Researcher: The target is a PsbP C-terminal domain-containing protein from Planctomycetota.

Target sequence: MIARLLLVVALGAVTSSTRADEAATRAIEVAEGALVFDAPADWESVTPANRIIEHEIAVPAPSGSDAGPARLTVMAAGGSVDANLARWVGQFQGTEGGADRQSAKVEKQQSGGMEITLIDVAGTYLESLRGPFGPKTPRPDYRLVGAIVETKGEGNYFFKLIGPAATVEPAVERFQAMVPTLRKSGE

Starting minibinder: MKEKLTPEEREEAIKYLDELSERLKKGDDEALQILMNIFEQGYEAEEKIEELAERGALDVWEEIVK

Predicted starting complex, target first:
């Protein structure tokens, strides 16, 4: 009797509600509807800062966190994969010294015949919201988790999740599950 | 939350982006990376400034795809 009660409680507590956050996804169209991906339903679309960003999505901090939300941007762009990885790393302070870049990790995988390049960088992010004429604001304890998908016929698609490390860390698995869902609509 | 610029600031921004667009037409990858950095990070530019940046990015993308 007690062992069954502990098993039920332990299963409820240990398998716990952190995995319940893998609840519903929602389809988001890109490339004028030619492509679609499935994002967590609780990651809320917001008006993009500009028209170059195709989708901007707010990723909430965990319950009880003092950290702010993370920002997911989805957009097409040009340039080589390696040039864009270097660009993302270069958004962090101290890139020439190497210390802040020690957490940079790059992986490659494939999904649906499309090559996916993943990057994970942590450090002091140099936020630049006022364009080329404004100052950069240092944001310590930030993390960038990014993906570059080489699509078939729609160019390269860039998924960038940036925010406080405390907000990005619990979102990584859902981000990594989301990116490979990118596919041609109707397939 | 578009940022309002003084007339002088606006003229400088348009000139800068126009120069970047001309570099893009010549296949300058550095200019592309500069534009990507500006707009990916969330610059809320005036419509004319956004239009110049968008046009430059599309020109480079079409060249790569060809």
């Amino acid at each position: 009797m007690i062992a069954r009660l502990l098993l039920v409680v332990a299963l409820g507590a240990v398998t716990s509600s952190t995995r319940a956050d893998e609840a519903a996804t929602r389809a988001i169209e890109v490339a004028e509807g030619a492509l679609v991906f499935d994002a967590p339903a609780d990651w809320e679309s917001v008006t993009p800062a500009n028209r170059i960003i195709e989708h901007e999505i707010a990723v909430p901090a965990p319950s009880g966190s003092d950290a702010g939300p993370a920002r997911l941007t989805v957009m097409a762009a040009g340039g080589s994969v390696d040039a864009n990885l270097a660009r993302w790393v270069g958004q962090f302070q101290g890139t020439e010294g190497g210390a802040d870049r020690q957490s940079a990790k790059v992986e490659k995988q494939q999904s649906g015949g499309m090559e996916i390049t993943l990057i994970d960088v942590a450090g002091t992010y140099l936020e630049s919201l006022r364009g080329p004429f404004g100052p950069k604001t240092p944001r310590p304890d930030y993390r960038l988790v990014g993906a570059i998908v080489e699509t078939k016929g729609e160019g390269n698609y860039f998924f960038k999740l940036i925010g406080p490390a405390a907000t990005v860390e619990p979102a990584v698995e859902r981000f990594q599950a989301m990116v490979p869902t990118l596919r041609k609509s109707g397939e | 939350m578009k940022e309002k610029l003084t007339p002088e600031e606006r003229e400088e921004a348009i000139k800068y982006l126009d120069e970047l667009s001309e570099r893009l037409k010549k296949g300058d990858d550095e200019a592309l990376q500069i534009l990507m950095n500006i707009f990916e990070q969330g610059y809320e530019a005036e419509e004319k400034i956004e239009e110049l940046a968008e046009r430059g990015a599309l020109d480079v993308w079409e060249e790569i795809v060809k």

Modeller: All structures and changes in binding discussed here are computed predictions, unconfirmed by measurement.

Researcher: The first design combines Q33M, Q41K and E51M. Binder Gln33 hydrogen-bonds to target Arg87, Gln41 bonds to the backbone of target Ser128, and Glu51 grazes target Arg51. What happens?

Modeller: It is a much poorer predicted binder, so the start remains the running best. The variant cannot be placed reliably on the target, leaving no contacts to explain the loss or single out a mutation.

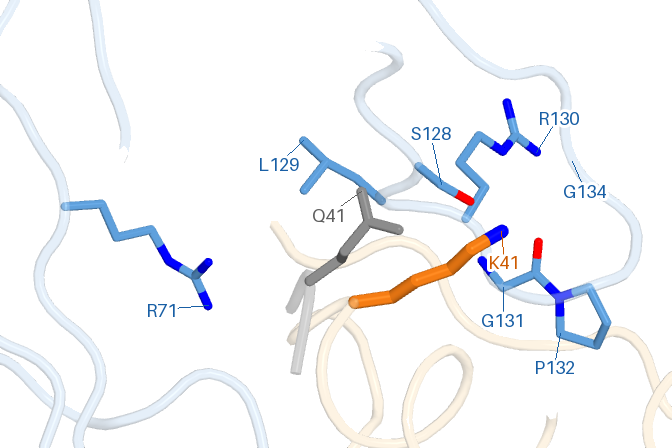
Q41K, with the variant laid onto the earlier pose near target Arg71 and Ser128 to Pro132, showing the old side chain in gray, the new in orange and target residues in blue. The close-ups each come from a single predicted structure, whose polar contacts are dashed; the description keeps to bonds found in a majority of the models.

Researcher: What about K48Y? Binder Lys48, in helix 3, has no lasting target contact.

Modeller: That is predicted to be helpful, and it enters the running best. Tyr48 rests against target Pro132, while binder Tyr43 gains contact with target Ser128 and Leu129. Aromatic rings pair well with proline, which probably improves the hold on this target loop.

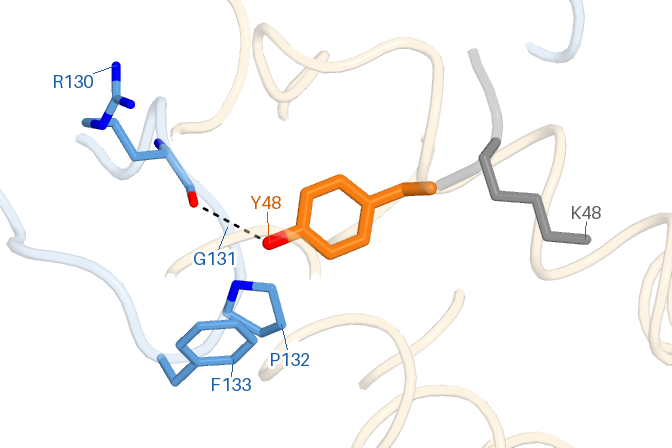
K48Y, with the old binder laid onto the new pose beside target Arg130, Gly131, Pro132 and Phe133.

Researcher: Binder Gln41, in a loop, now hydrogen-bonds to target Tyr125 and, through its backbone, to target Arg71. How does Q41N fare?

Modeller: It is predicted to be harmless, and the running best stands. The shorter Asn41 only brushes those residues, suggesting that their bonds to this position add little overall.

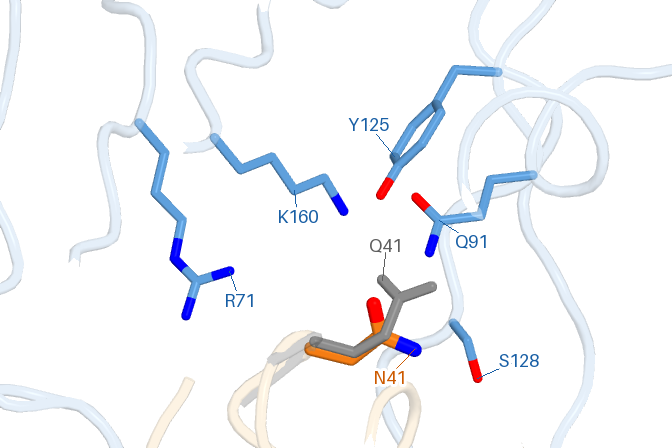
Q41N among target Arg71, Gln91, Tyr125, Ser128 and Lys160.

Researcher: And A53I, where the binder's helix 3 alanine just reaches target Arg51?

Modeller: This design is a poorer predicted binder and is set aside. Ile53 makes fuller contact with Arg51, but binder Gln41 loses its bond to target Arg71, and binder Tyr43 leaves target Ser128 and Leu129. The added bulk may shift how the binder sits.

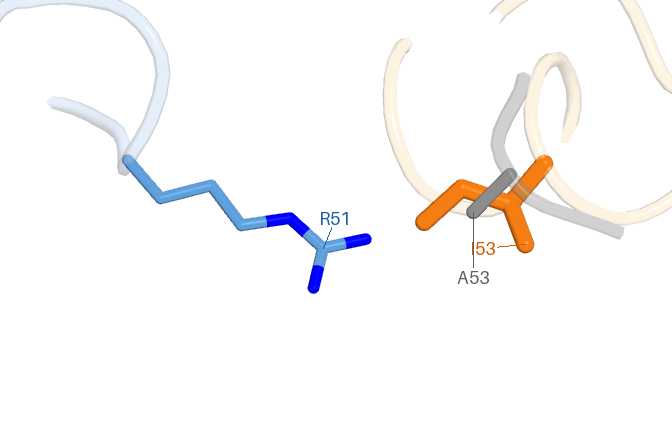
A53I beside target Arg51.

Researcher: K66M changes the binder's C-terminal lysine, which lightly touches target Gly155. What follows?

Modeller: The mutation is predicted to be harmful, so Lys66 stays. Met66 finds no stable partner, although binder Glu46 gains contact with target Arg51. The contacts don't explain the decline.

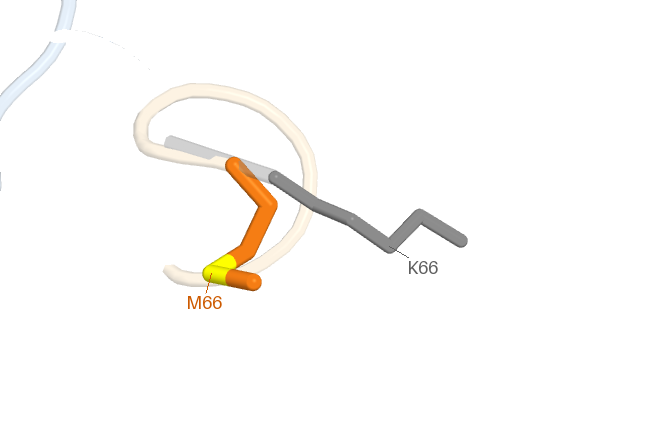
K66M, with no target residue close enough to draw.

Researcher: What does I14D do? Binder Ile14 sits in helix 1 without any persistent target contact.

Modeller: It gives a better predicted binder, which becomes the running best. Asp14 also stays off the target. Elsewhere, binder Gln33 bonds to the backbone of target Gly78, and binder Met36 and Glu40 reach target Met75 and Phe158 respectively, while some contact with target Trp88 and Ala77 goes. The benefit is presumably indirect, and its cause is unclear.

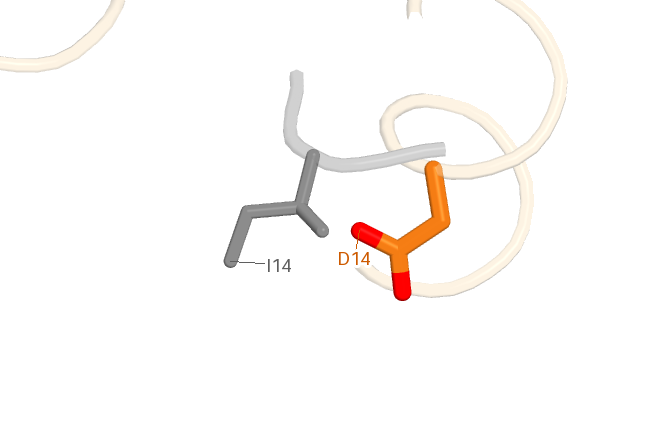
I14D, with no target residue within drawing distance.

Researcher: Next come M36T, I49L and A53F together. Binder Met36, in helix 2, lies against target Met75, Ala77, Gly78, Arg87 and Phe158. Binder Ile49 meets target Asn50, Arg51 and Ile52, and Ala53 skims that same arginine.

Modeller: Together they are predicted to be harmful, and none is kept. Thr36 retains only target Arg87, Leu49 only target Asn50, and Phe53 has no regular partner. A short, polar threonine probably cannot cover the largely nonpolar patch that methionine reaches, though the mutations' effects cannot be separated.

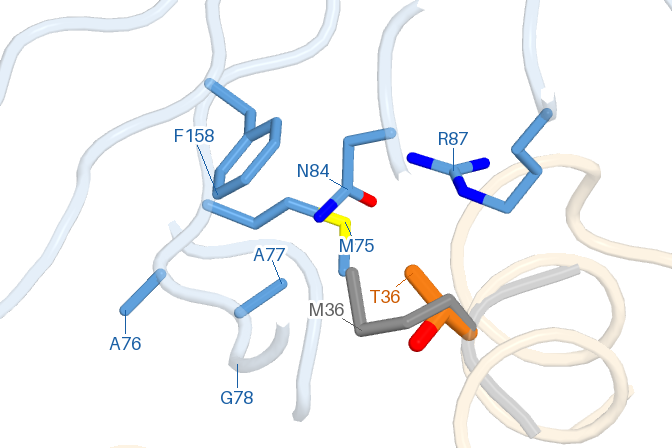
M36T facing target Met75, Ala77, Gly78, Arg87 and Phe158.

Researcher: How about L32H, N37Q and E50R? Binder Leu32 touches target Gly78, Asn37 hydrogen-bonds to target Arg87 and Gln91, and Glu50 forms a salt bridge with target Arg51.

Modeller: The result is a much poorer predicted binder, leaving the running best unchanged. His32 still meets target Gly78, but Gln37 loses the hydrogen bonds and Arg50 loses the salt bridge. Placing a positive charge near a target arginine may contribute, as may the disturbed helix 2 contacts.

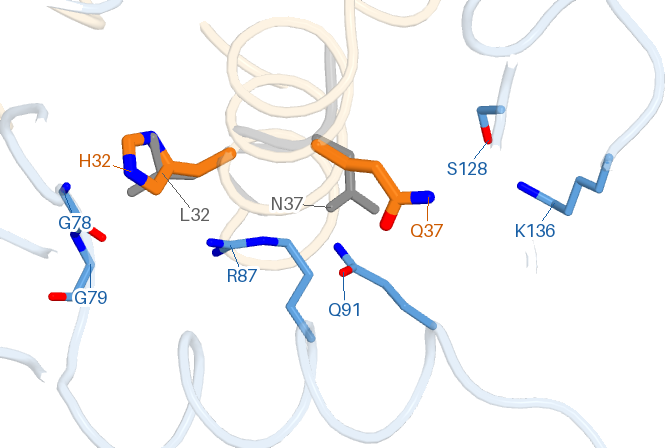
N37Q and L32H near target Gly78, Gly79, Arg87, Gln91 and Lys136.

Researcher: Consider Y16F, N37D and Q41S. Binder Tyr16, in helix 1, contacts target Pro132 and Phe133. Asn37 bonds to target Arg87 and Gln91, and Gln41 engages target Arg71, Tyr125 and Ser128.

Modeller: This is a better predicted binder, and all three mutations carry forward. Phe16 keeps target Phe133, and Ser41 keeps the backbone bond to target Arg71. Asp37 forms a salt bridge with target Arg87 while still bonding to Gln91. That charge pairing is a plausible reason, but no design isolates it.

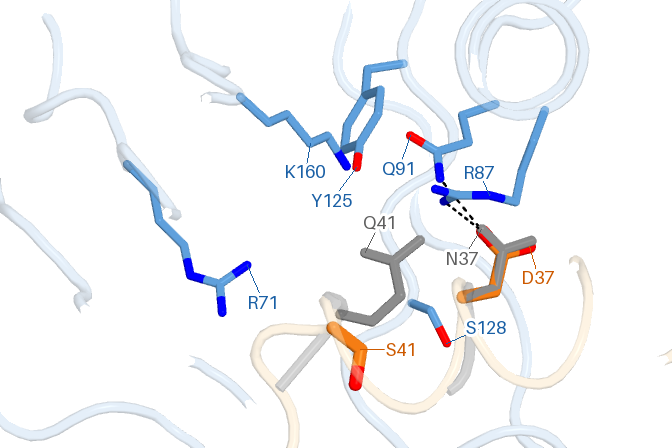
Q41S and N37D with target Arg71, Arg87, Gln91, Tyr125 and Ser128.

Researcher: What of Q33V, Y43W and A45F? Binder Gln33 bonds to target Gly78 and Arg87 and touches Ala83 and Asn84. Binder Tyr43 lies along target Ser128, Leu129, Gly131 and Pro132, while Ala45 grazes target Ala49 and Asn50.

Modeller: They are predicted to be very harmful and are dropped. Val33 keeps only target Arg87, Trp43 shifts to target Arg130, Gly131 and Pro132, and Phe45 makes no lasting contact. Binder Glu40 also loses its bond to target Gln91. The larger rings may unsettle the neighbouring interface, though the blame could be shared.

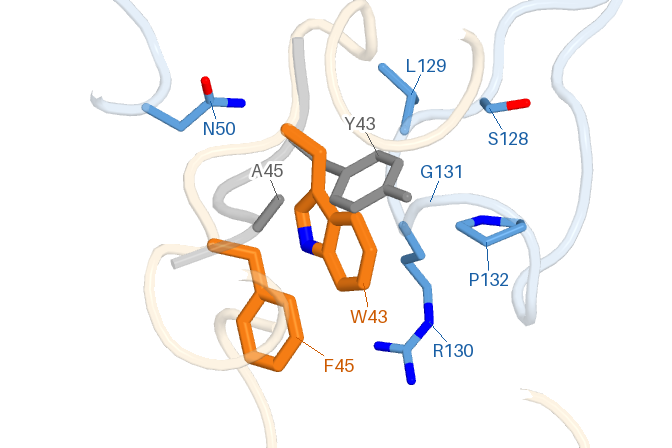
Y43W and A45F beside target Asn50 and Ser128 to Pro132.

Researcher: Another design has E12H, E40Y and Y43F. Binder Glu12 brushes target Phe133, and Tyr43 lines the target's Pro132 loop. Glu40, ending binder helix 2, forms salt bridges with target Arg87 and Lys160 and hydrogen bonds with target Trp88 and Gln91.

Modeller: It is a far poorer predicted binder, so the running best holds. Tyr40 keeps a backbone bond to target Arg71 and touches Met75, Arg87 and Lys160, but the side chain's polar network is gone. Phe43 leaves the target loop, and His12 has no steady partner. Removing an acid from between positive residues is probably costly, although Y43F could matter too.

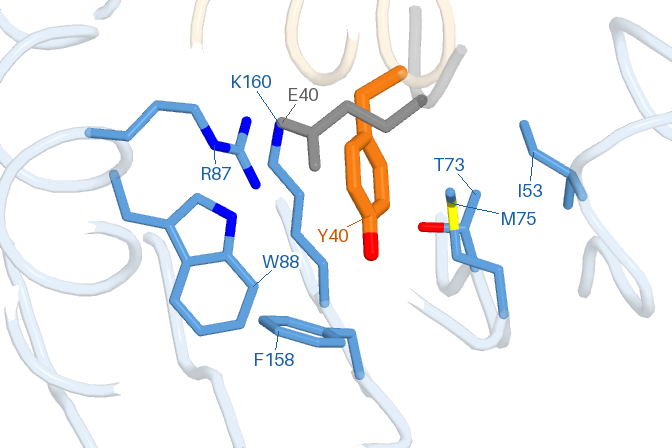
E40Y among target Met75, Arg87, Trp88, Phe158 and Lys160.

Researcher: And W61V alone? Binder Trp61, in helix 4, spans target Ile52, Met75, Ala76 and Gly78.

Modeller: That mutation is predicted to be very harmful, and tryptophan stays. Val61 has no consistent contact, and binder Phe39, Ser41 and Tyr43 lose interactions too. Valine seems too small to cover this nonpolar surface, where the broad ring may also steady the whole pose.

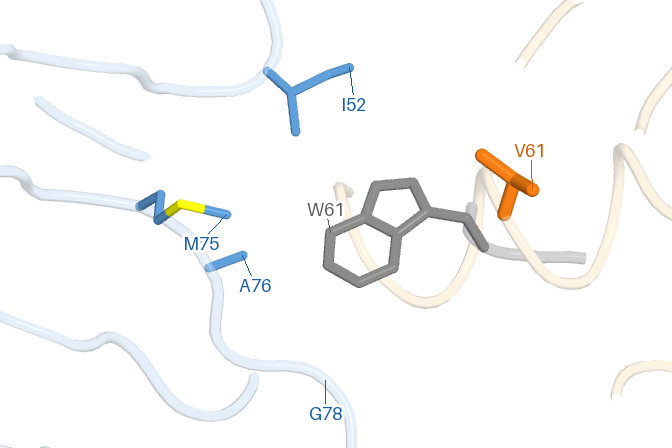
W61V opposite target Ile52, Met75, Ala76 and Gly78.

Researcher: How do E3K, Q33M and G42A fare? Binder Glu3 now has no stable partner, Gln33 bonds to target Gly78 and Arg87, and Gly42 skims target Ala49 and Arg71.

Modeller: The set is predicted to be harmless, but is not carried forward. Lys3 stays free, and Ala42 meets target Arg71. Met33 lies against target Ala83, Asn84 and Arg87 without the hydrogen bonds. Those bonds may be dispensable, unless the other mutations compensate.

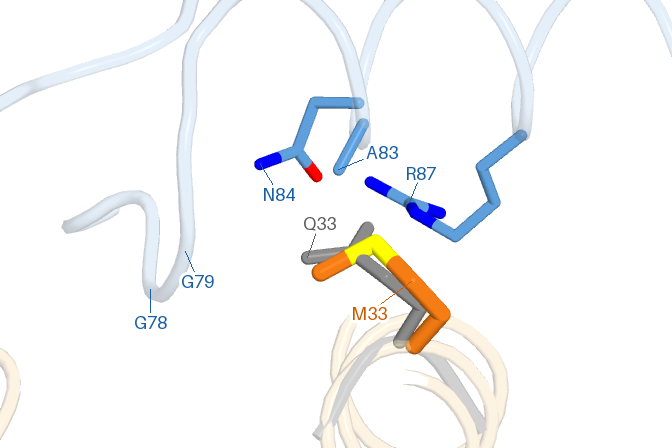
Q33M near target Gly78, Ala83, Asn84 and Arg87.

Researcher: What if Q33F alone replaces that same hydrogen-bonding glutamine?

Modeller: Predicted binding is about the same, and the running best keeps Gln33. Phe33 leans on target Ala83 and Arg87. Contact with this target helix can apparently stand in for the hydrogen bonds.

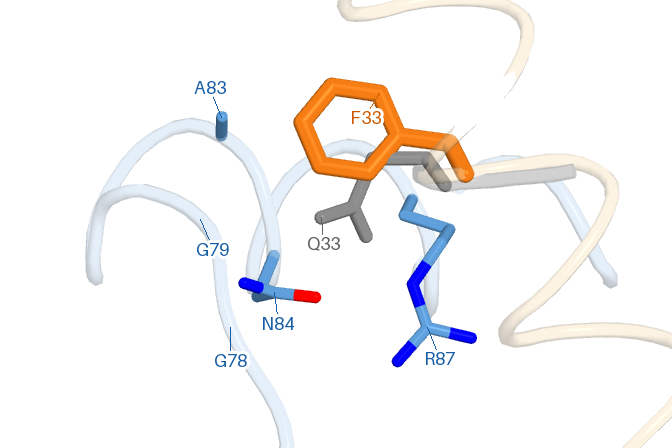
Q33F beside target Gly78, Ala83, Asn84 and Arg87.

Researcher: D37E lengthens the binder acid that pairs with target Arg87 and bonds to Gln91. What is the effect?

Modeller: It is predicted to be neutral, so Asp37 remains. Glu37 still bonds to target Gln91, but its salt bridge moves to target Lys136. One charge pair seems to substitute for the other.

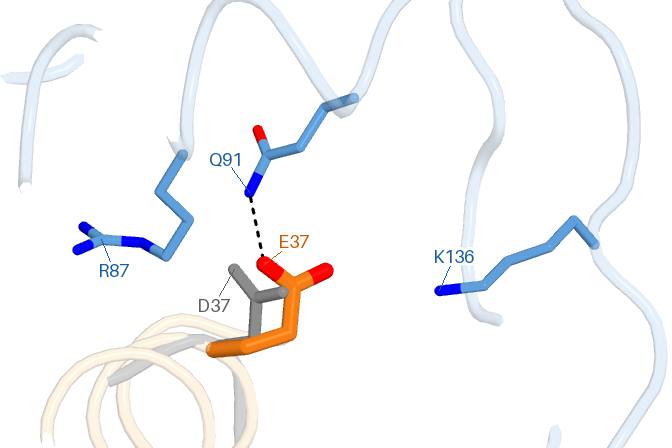
D37E with target Arg87, Gln91 and Lys136.

Researcher: And L32F, where the binder's helix 2 leucine rests on target Gly78?

Modeller: A much poorer predicted binder results, and Leu32 is retained. Phe32 touches target Gly78 and Gly79, but binder Gln33 loses target Gly78 and Asn84, and binder Met36 loses target Met75. The rigid ring may prop helix 2 away from the target.

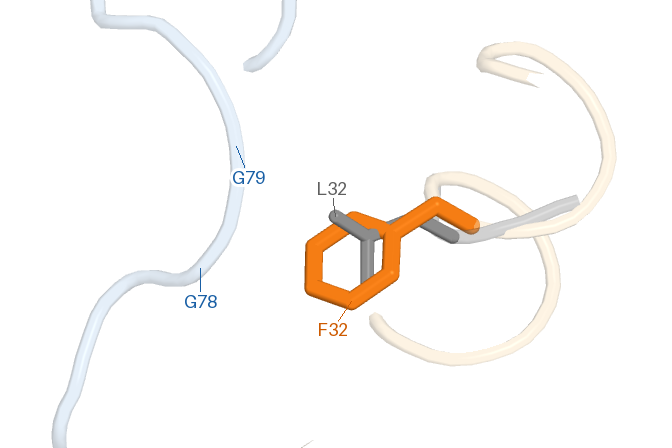
L32F against target Gly78 and Gly79.

Researcher: Which design is best overall?

Modeller: The one carrying I14D, Y16F, N37D, Q41S and K48Y. It is a far better predicted binder than the start, with a confidently modelled interface.

Final sequence: MKEKLTPEEREEADKFLDELSERLKKGDDEALQILMDIFESGYEAEEYIEELAERGALDVWEEIVK

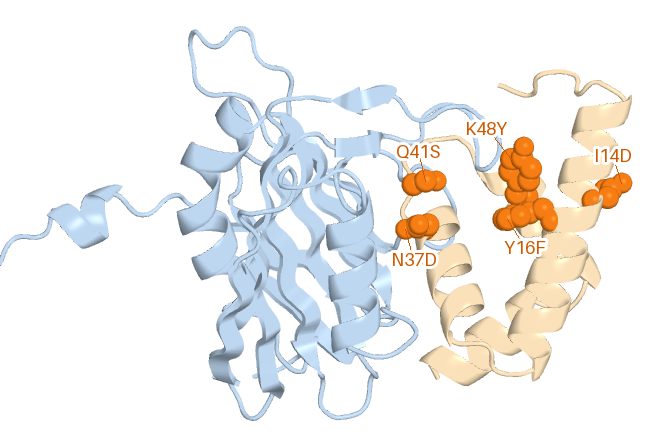
The whole final complex, with the target pale blue, the binder pale orange and side chains that differ from the start as orange spheres.

Researcher: So what does this target want from a binder?

Modeller: The predictions favor acids on binder helix 2 facing the target's positive residues: Glu40 between target Arg87 and Lys160, and aspartate or glutamate at binder position 37. They favor large nonpolar side chains over the patch around target Met75, most clearly binder Trp61 and probably Met36. Along the target loop from Ser128 to Phe133 they favor aromatic rings, supplied by binder Phe16, Tyr43 and Tyr48, though only Tyr48 is supported by a single mutation. Binder Asp14 is also favored, for unclear reasons.

Binder position 33 accepts glutamine, methionine or phenylalanine, and position 41 accepts several neutral polar residues. The predictions argue against shrinking Trp61, putting a ring at position 32, enlarging Ala53 or replacing Lys66 with methionine. With less certainty, since those mutations come in groups, they also favor keeping the binder's acids at positions 40 and 50.